Shaping an antibody against an MJ0042 family finger-like domain

The target is an MJ0042 family finger-like domain-containing protein from Micromonosporaceae, possibly just one domain of it. Its site consists mostly of cysteine-bearing loops, with short stretches of strand. The binder is an antibody Fv, numbered sequentially along each chain. Every structure and outcome here is a computed prediction, not a laboratory measurement.

Target sequence: MPPDMRLRCTVCGQDYLAPYRNTVNGERFLLCAECDSVWLPGDDTSRPSGHSLSTVFAGHQFRPDEGDWDLIEPVPDGG

Starting antibody: VH: EVQLQQSGPELVKPGASVKMSCKASGYTLTNNVFHWVKQKPGQGLEWIGYIIVDFDITKYNEKFKGKATLTSDKSSSTAYMELSSLASEDSAVYYCARAYEPLALAYWGQGTLVTVSA VL: NIMMTQSPSSLAVSAGEKVTMSCKSSQSVLDALGIDDKLAWYQQKPGQSPKLLIYWASDRYSGVPDRFTGSGSGTDFTLTISSVQAEDLAVYYCHQYRRVYTFGGGTKLEIK

Each round mutates the incumbent, the best design so far. Antibody residues are marked heavy-chain or light-chain, and the residues they contact belong to the target.

Round 1. Could you check whether light-chain p.Leu33Gln gives the target a stronger partner than the incumbent?

Result: No, a predicted equivalent, so the incumbent stays. In CDR-L1, leucine rests against target Ala18, while glutamine leans on Arg6. One packing contact replaces another.

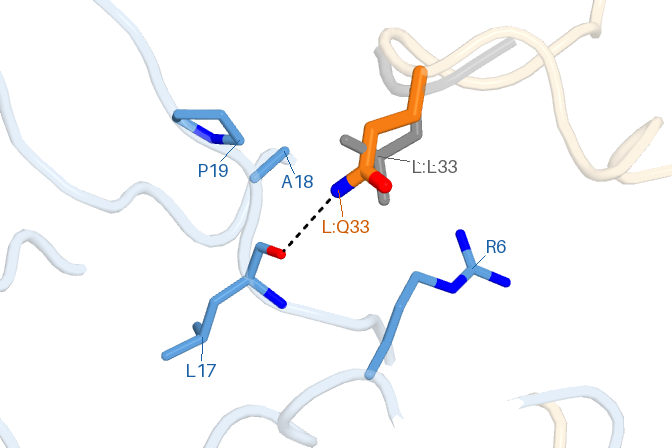
Light-chain p.Leu33Gln near target Arg6 and Ala18, with the old side chain gray, the new one orange and target residues blue. Throughout, dashed lines are the polar contacts of just the one model drawn; the description keeps to bonds found in a majority of the models.

Round 2. Does heavy-chain p.Ile57Arg bring about stronger binding?

Result: Yes, stronger binding is predicted, and the mutation is kept. This CDR-H2 isoleucine only grazes target Val11. Arginine hydrogen-bonds to the Cys35 backbone and to Ser37, so its reach and polar tip probably explain the gain.

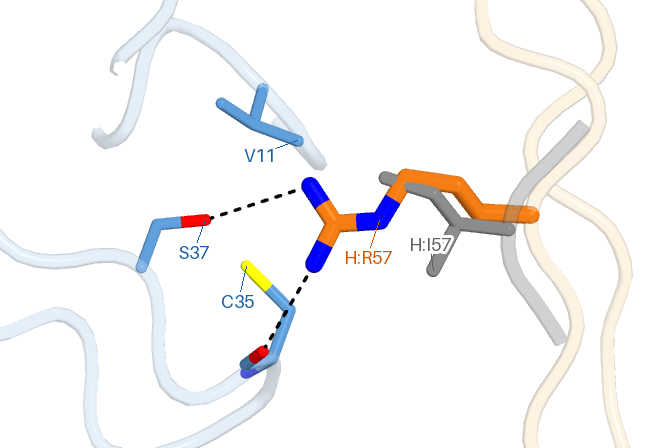
Heavy-chain p.Ile57Arg with target Val11, Cys35 and Ser37.

Round 3. Can light-chain p.Leu33Gln join the new incumbent without costing binding?

Result: Yes, predicted binding holds steady, but without a gain the mutation is dropped. Leucine now touches target Arg6 and Ala18. Glutamine keeps only Ala18 and finds no hydrogen-bond partner.

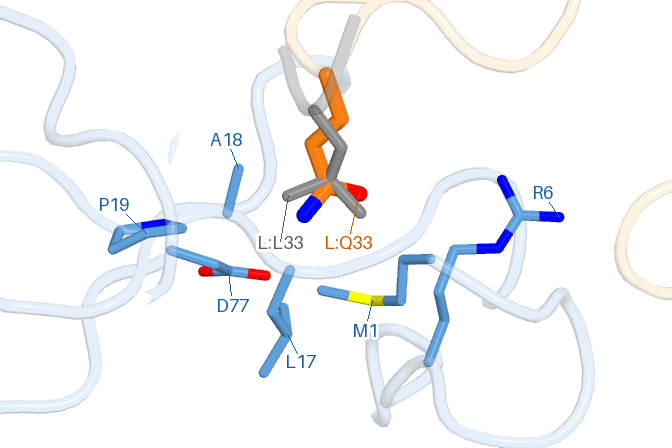
Light-chain p.Leu33Gln with target Arg6, Ala18 and neighbors.

Round 4. Would heavy-chain p.His35Arg + light-chain p.Lys38Arg make a stronger partner?

Result: No, an equivalent one in the model, and neither is kept. Heavy-chain position 35, in CDR-H1, trades a hydrogen bond to target Gln14 for a salt bridge and backbone hydrogen bond with Glu34. Light-chain position 38, in CDR-L1, retains its salt bridge to Asp15. The pose shifts, moving heavy-chain Tyr50 contacts toward Cys35 and pulling heavy-chain Val33 off Gln14. Gains and losses seem to cancel.

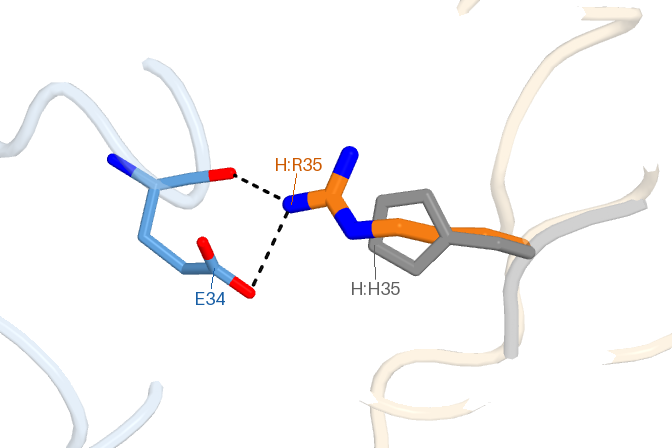
Heavy-chain p.His35Arg beside target Glu34, with the old binder laid onto the new pose.

Round 5. Does heavy-chain p.Leu105Phe strengthen binding?

Result: No, computed binding matches the incumbent, which stays. Neither side chain at this CDR-H3 position makes lasting contact with the target.

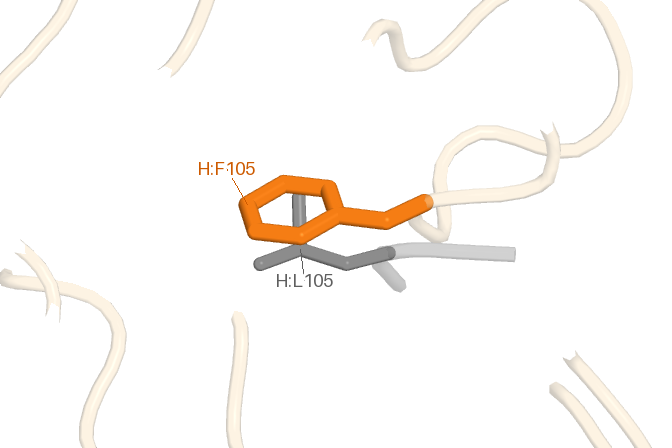
Heavy-chain p.Leu105Phe, with no target residue close enough to draw.

Round 6. Can light-chain p.Tyr97Met + p.Tyr101Phe go in without sacrificing binding?

Result: Yes, binding is expected to hold level, and the incumbent remains. In CDR-L3, position 97 goes from brushing target Glu34 to brushing Gln14. Phenylalanine at 101 loses tyrosine's hydrogen bond to Gln14 but lies against both Gln14 and Glu34, suggesting that the ring matters more than the hydroxyl.

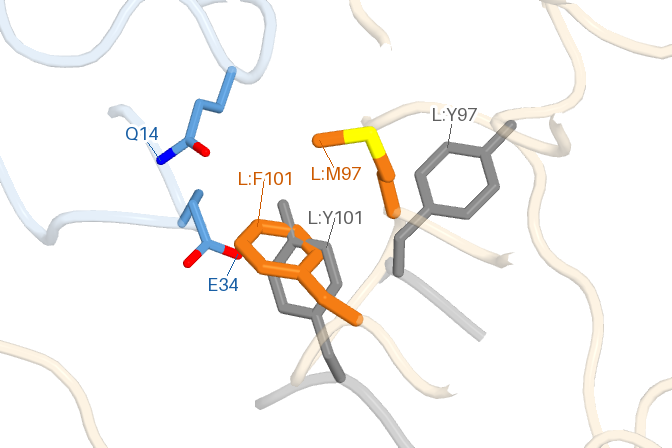
Light-chain p.Tyr97Met + p.Tyr101Phe with target Gln14 and Glu34.

Round 7. Would heavy-chain p.Pro102Ile + light-chain p.Ile35Tyr give the target a stronger partner?

Result: Yes, a stronger one by prediction, and both carry forward. The CDR-H3 proline has no stable contact, whereas isoleucine nestles against target Arg8, Gln14, Asp15 and Tyr16, although heavy-chain Leu103 leaves Gln14. In CDR-L1, isoleucine packing on Met1 gives way to a tyrosine that hydrogen-bonds to the Met1 backbone and rests on Arg6. Both plausibly help by covering more surface, but their shares cannot be separated.

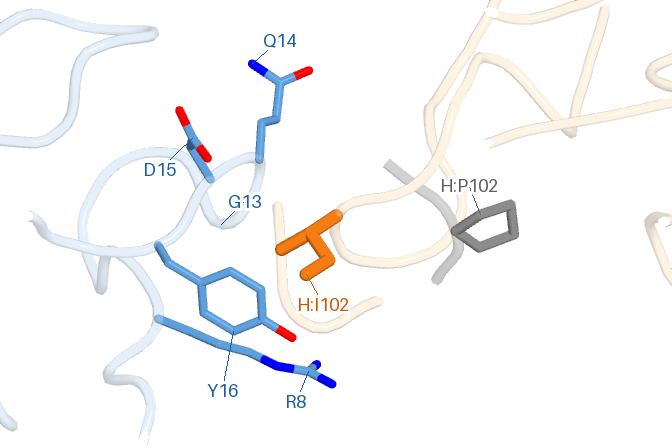
Heavy-chain p.Pro102Ile with target Arg8, Gln14, Asp15 and Tyr16, the old binder laid onto the new pose.

Round 8. Does heavy-chain p.Tyr50Gly + p.Arg57Lys + light-chain p.Asp36Leu lead to tighter binding?

Result: No, modelled binding is about the same, and none is kept. Glycine removes the CDR-H2 tyrosine's packing and hydrogen bonds with target Glu34. Lysine preserves arginine's bonds to Cys35 and Ser37. The CDR-L1 leucine replaces a salt bridge to Arg6 with packing. New hydrogen bonds, from heavy-chain His35 to Glu34 and heavy-chain Asn32 to the Cys12 backbone, may compensate.

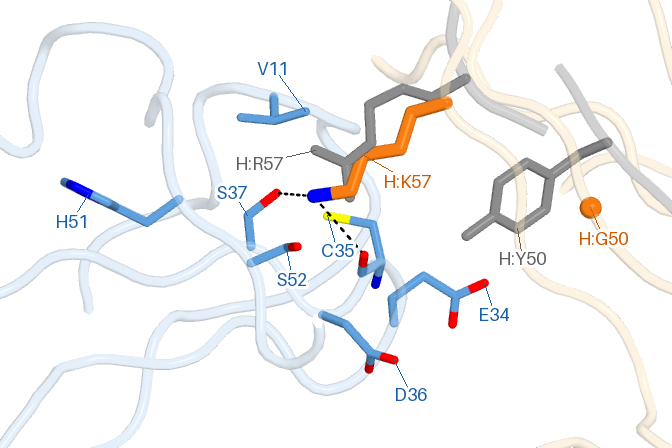
Heavy-chain p.Tyr50Gly + p.Arg57Lys with target Glu34, Cys35 and Ser37.

Round 9. Can heavy-chain p.Glu101Asp be introduced without losing binding?

Result: Yes, predicted binding is steady, and the incumbent stands. The shorter CDR-H3 acid gives up packing on target Arg8 but keeps the salt bridge, so charge appears more important than length.

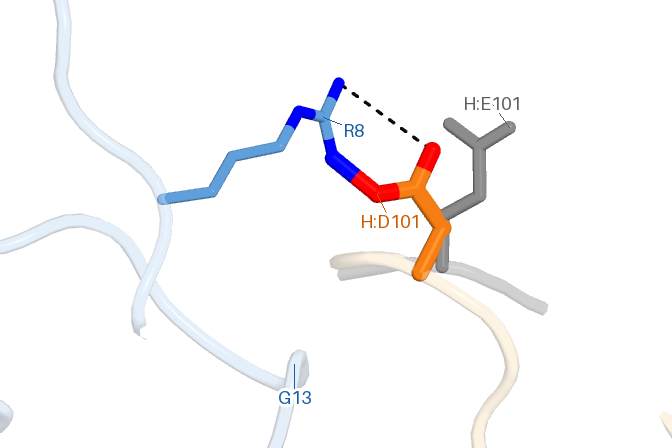
Heavy-chain p.Glu101Asp with target Arg8 and Gly13.

Round 10. Would heavy-chain p.Ile52Trp make a stronger partner?

Result: No, a far weaker one is predicted, and it is discarded. This CDR-H2 isoleucine sits against target Val11 and Cys12. With tryptophan, the model cannot place the antibody reliably. The large ring may not fit against this loop.

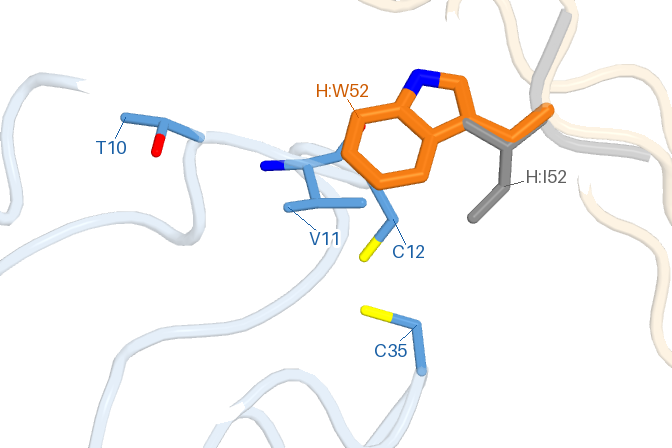
Heavy-chain p.Ile52Trp near target Val11 and Cys12, with the variant laid onto the earlier pose.

Round 11. Does heavy-chain p.Ala99Arg bring about stronger binding?

Result: Yes, computed binding strengthens, and this becomes the incumbent. The CDR-H3 alanine hardly reaches target Gln14. Arginine lies along it, hydrogen-bonds to its backbone and forms a salt bridge with Glu34. Linking two target loops apparently outweighs a lost hydrogen bond from heavy-chain Tyr50 to Glu34.

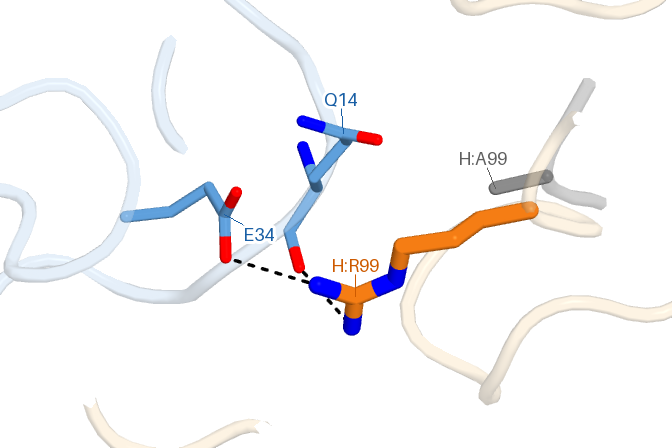
Heavy-chain p.Ala99Arg with target Gln14 and Glu34.

Round 12. Can heavy-chain p.Asn31Gly + light-chain p.Leu33Gln + p.Arg99Pro go in without costing binding?

Result: Yes, binding is expected to improve, and all three are kept. In CDR-H1, glycine gives up asparagine's contact with target Gly13 and only skims Val11 and Cys12, while heavy-chain Thr30 settles onto Thr10, Cys12 and Gly13. Glutamine leaves Arg6 and Ala18, packs against Pro19 and Asp77, and hydrogen-bonds to the Val75 and Asp77 backbones. The CDR-L3 proline touches Glu34, where arginine touched Trp69. The glutamine made no difference alone in earlier backgrounds, and the credit here belongs to the combination.

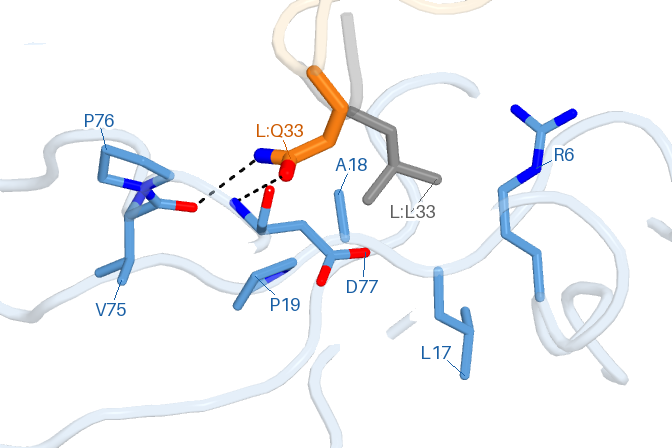
Light-chain p.Leu33Gln with target Pro19, Val75, Asp77 and neighbors.

Round 13. Would heavy-chain p.Val33Asn give the target a stronger partner?

Result: No, a weaker one in the model, so valine stays. This CDR-H1 valine touches target Cys12 and Gln14. Asparagine keeps only Gln14, and heavy-chain Thr30 loses its packing too. A polar amide probably suits the surface at Cys12 less well.

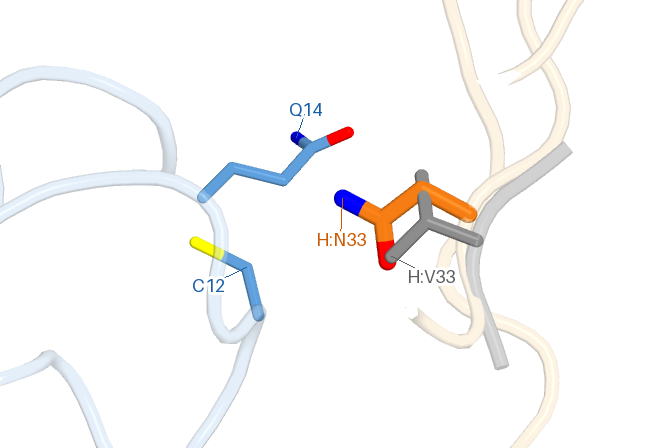
Heavy-chain p.Val33Asn with target Cys12 and Gln14.

Round 14. Does heavy-chain p.Ile52Met strengthen binding?

Result: No, predicted binding matches the incumbent, which stays. Methionine extends isoleucine's contact with target Cys12 to Val11 and Cys35, while light-chain Gln33 lets go of Asp77. A flexible hydrophobic chain seems to fit where tryptophan does not.

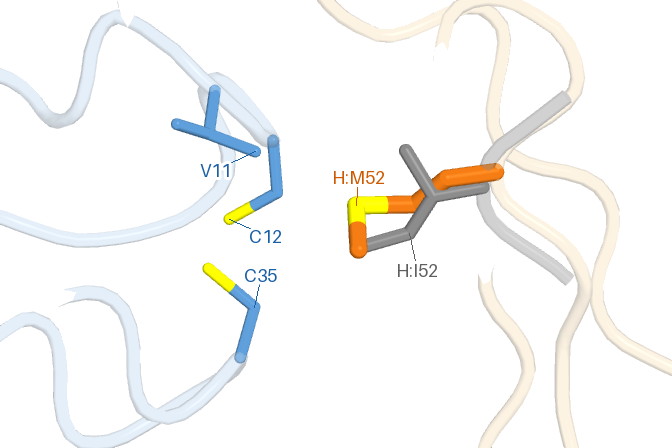
Heavy-chain p.Ile52Met with target Val11, Cys12 and Cys35.

Round 15. Can light-chain p.Tyr101Arg be introduced without sacrificing binding?

Result: No, predicted binding drops, and tyrosine stays. Its packing and hydrogen bond with target Glu34 become a salt bridge. Heavy-chain Tyr50 regains a hydrogen bond to Glu34, but the heavy-chain Thr30 contacts vanish. With heavy-chain Arg99 already pairing with Glu34, another charge may be worth less than an aromatic ring.

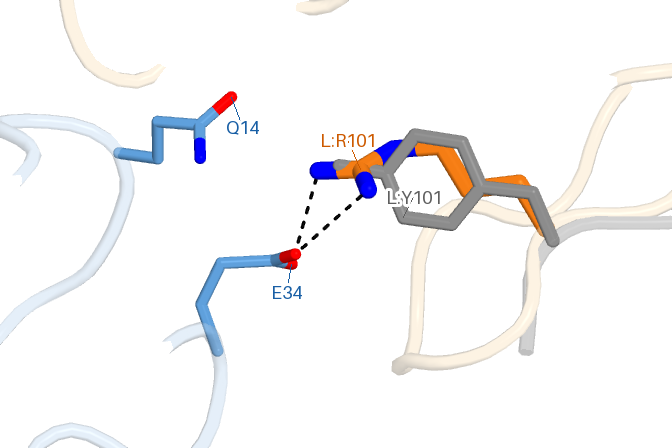
Light-chain p.Tyr101Arg with target Gln14 and Glu34.

Round 16. Would heavy-chain p.Ile52Leu + light-chain p.Asp36Ser make a stronger partner?

Result: No, a weaker one is predicted, and both are dropped. Leucine still touches target Cys12, but serine scarcely reaches Arg6, forfeiting aspartate's salt bridge. Heavy-chain Thr30 again loses its contacts. Either mutation could be responsible.

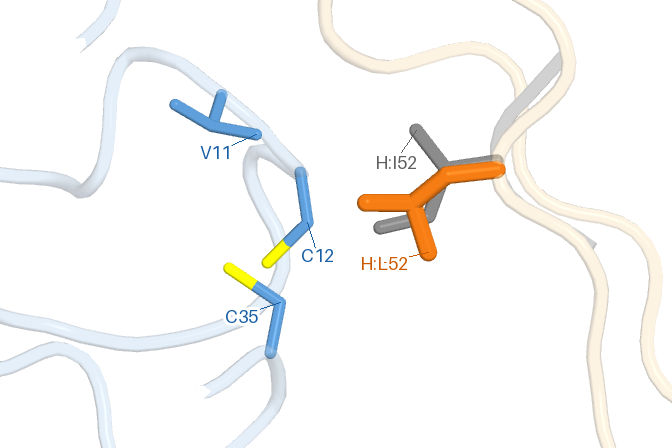
Heavy-chain p.Ile52Leu with target Val11, Cys12 and Cys35.

The best design is the round 12 incumbent, with a confidently modelled interface and far better predicted binding than the start. It carries heavy-chain p.Asn31Gly + p.Ile57Arg + p.Ala99Arg + p.Pro102Ile and light-chain p.Leu33Gln + p.Ile35Tyr + p.Arg99Pro.

Final antibody: VH: EVQLQQSGPELVKPGASVKMSCKASGYTLTGNVFHWVKQKPGQGLEWIGYIIVDFDRTKYNEKFKGKATLTSDKSSSTAYMELSSLASEDSAVYYCARRYEILALAYWGQGTLVTVSA VL: NIMMTQSPSSLAVSAGEKVTMSCKSSQSVLDAQGYDDKLAWYQQKPGQSPKLLIYWASDRYSGVPDRFTGSGSGTDFTLTISSVQAEDLAVYYCHQYRPVYTFGGGTKLEIK

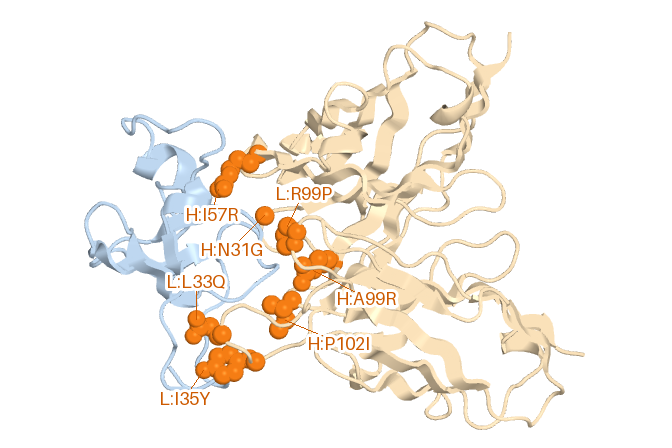
The final complex, with the target pale blue, the binder pale orange and side chains changed from the start as orange spheres.

The predictions favor long, basic side chains at heavy-chain 57, reaching target Cys35 and Ser37, and heavy-chain 99, linking Gln14 and Glu34. These are the two gains traceable to single mutations. Against target Cys12, they favor valine at heavy-chain 33 and isoleucine or methionine at heavy-chain 52. Beside Glu34, they favor an aromatic ring at light-chain 101.

The best model also pairs heavy-chain Glu101 with target Arg8, light-chain Asp36 with Arg6, and light-chain Lys38 with Asp15. Heavy-chain Ile102 adds packing from Gln14 to Tyr16, and light-chain Gln33 and Tyr35 hydrogen-bond to Asp77, though these arrive only in combinations.

The predictions argue against tryptophan at heavy-chain 52, asparagine at heavy-chain 33 and arginine at light-chain 101. They also suggest protecting heavy-chain Thr30's packing on target Thr10, Cys12 and Gly13, since every later variant that loses it is predicted to bind more weakly.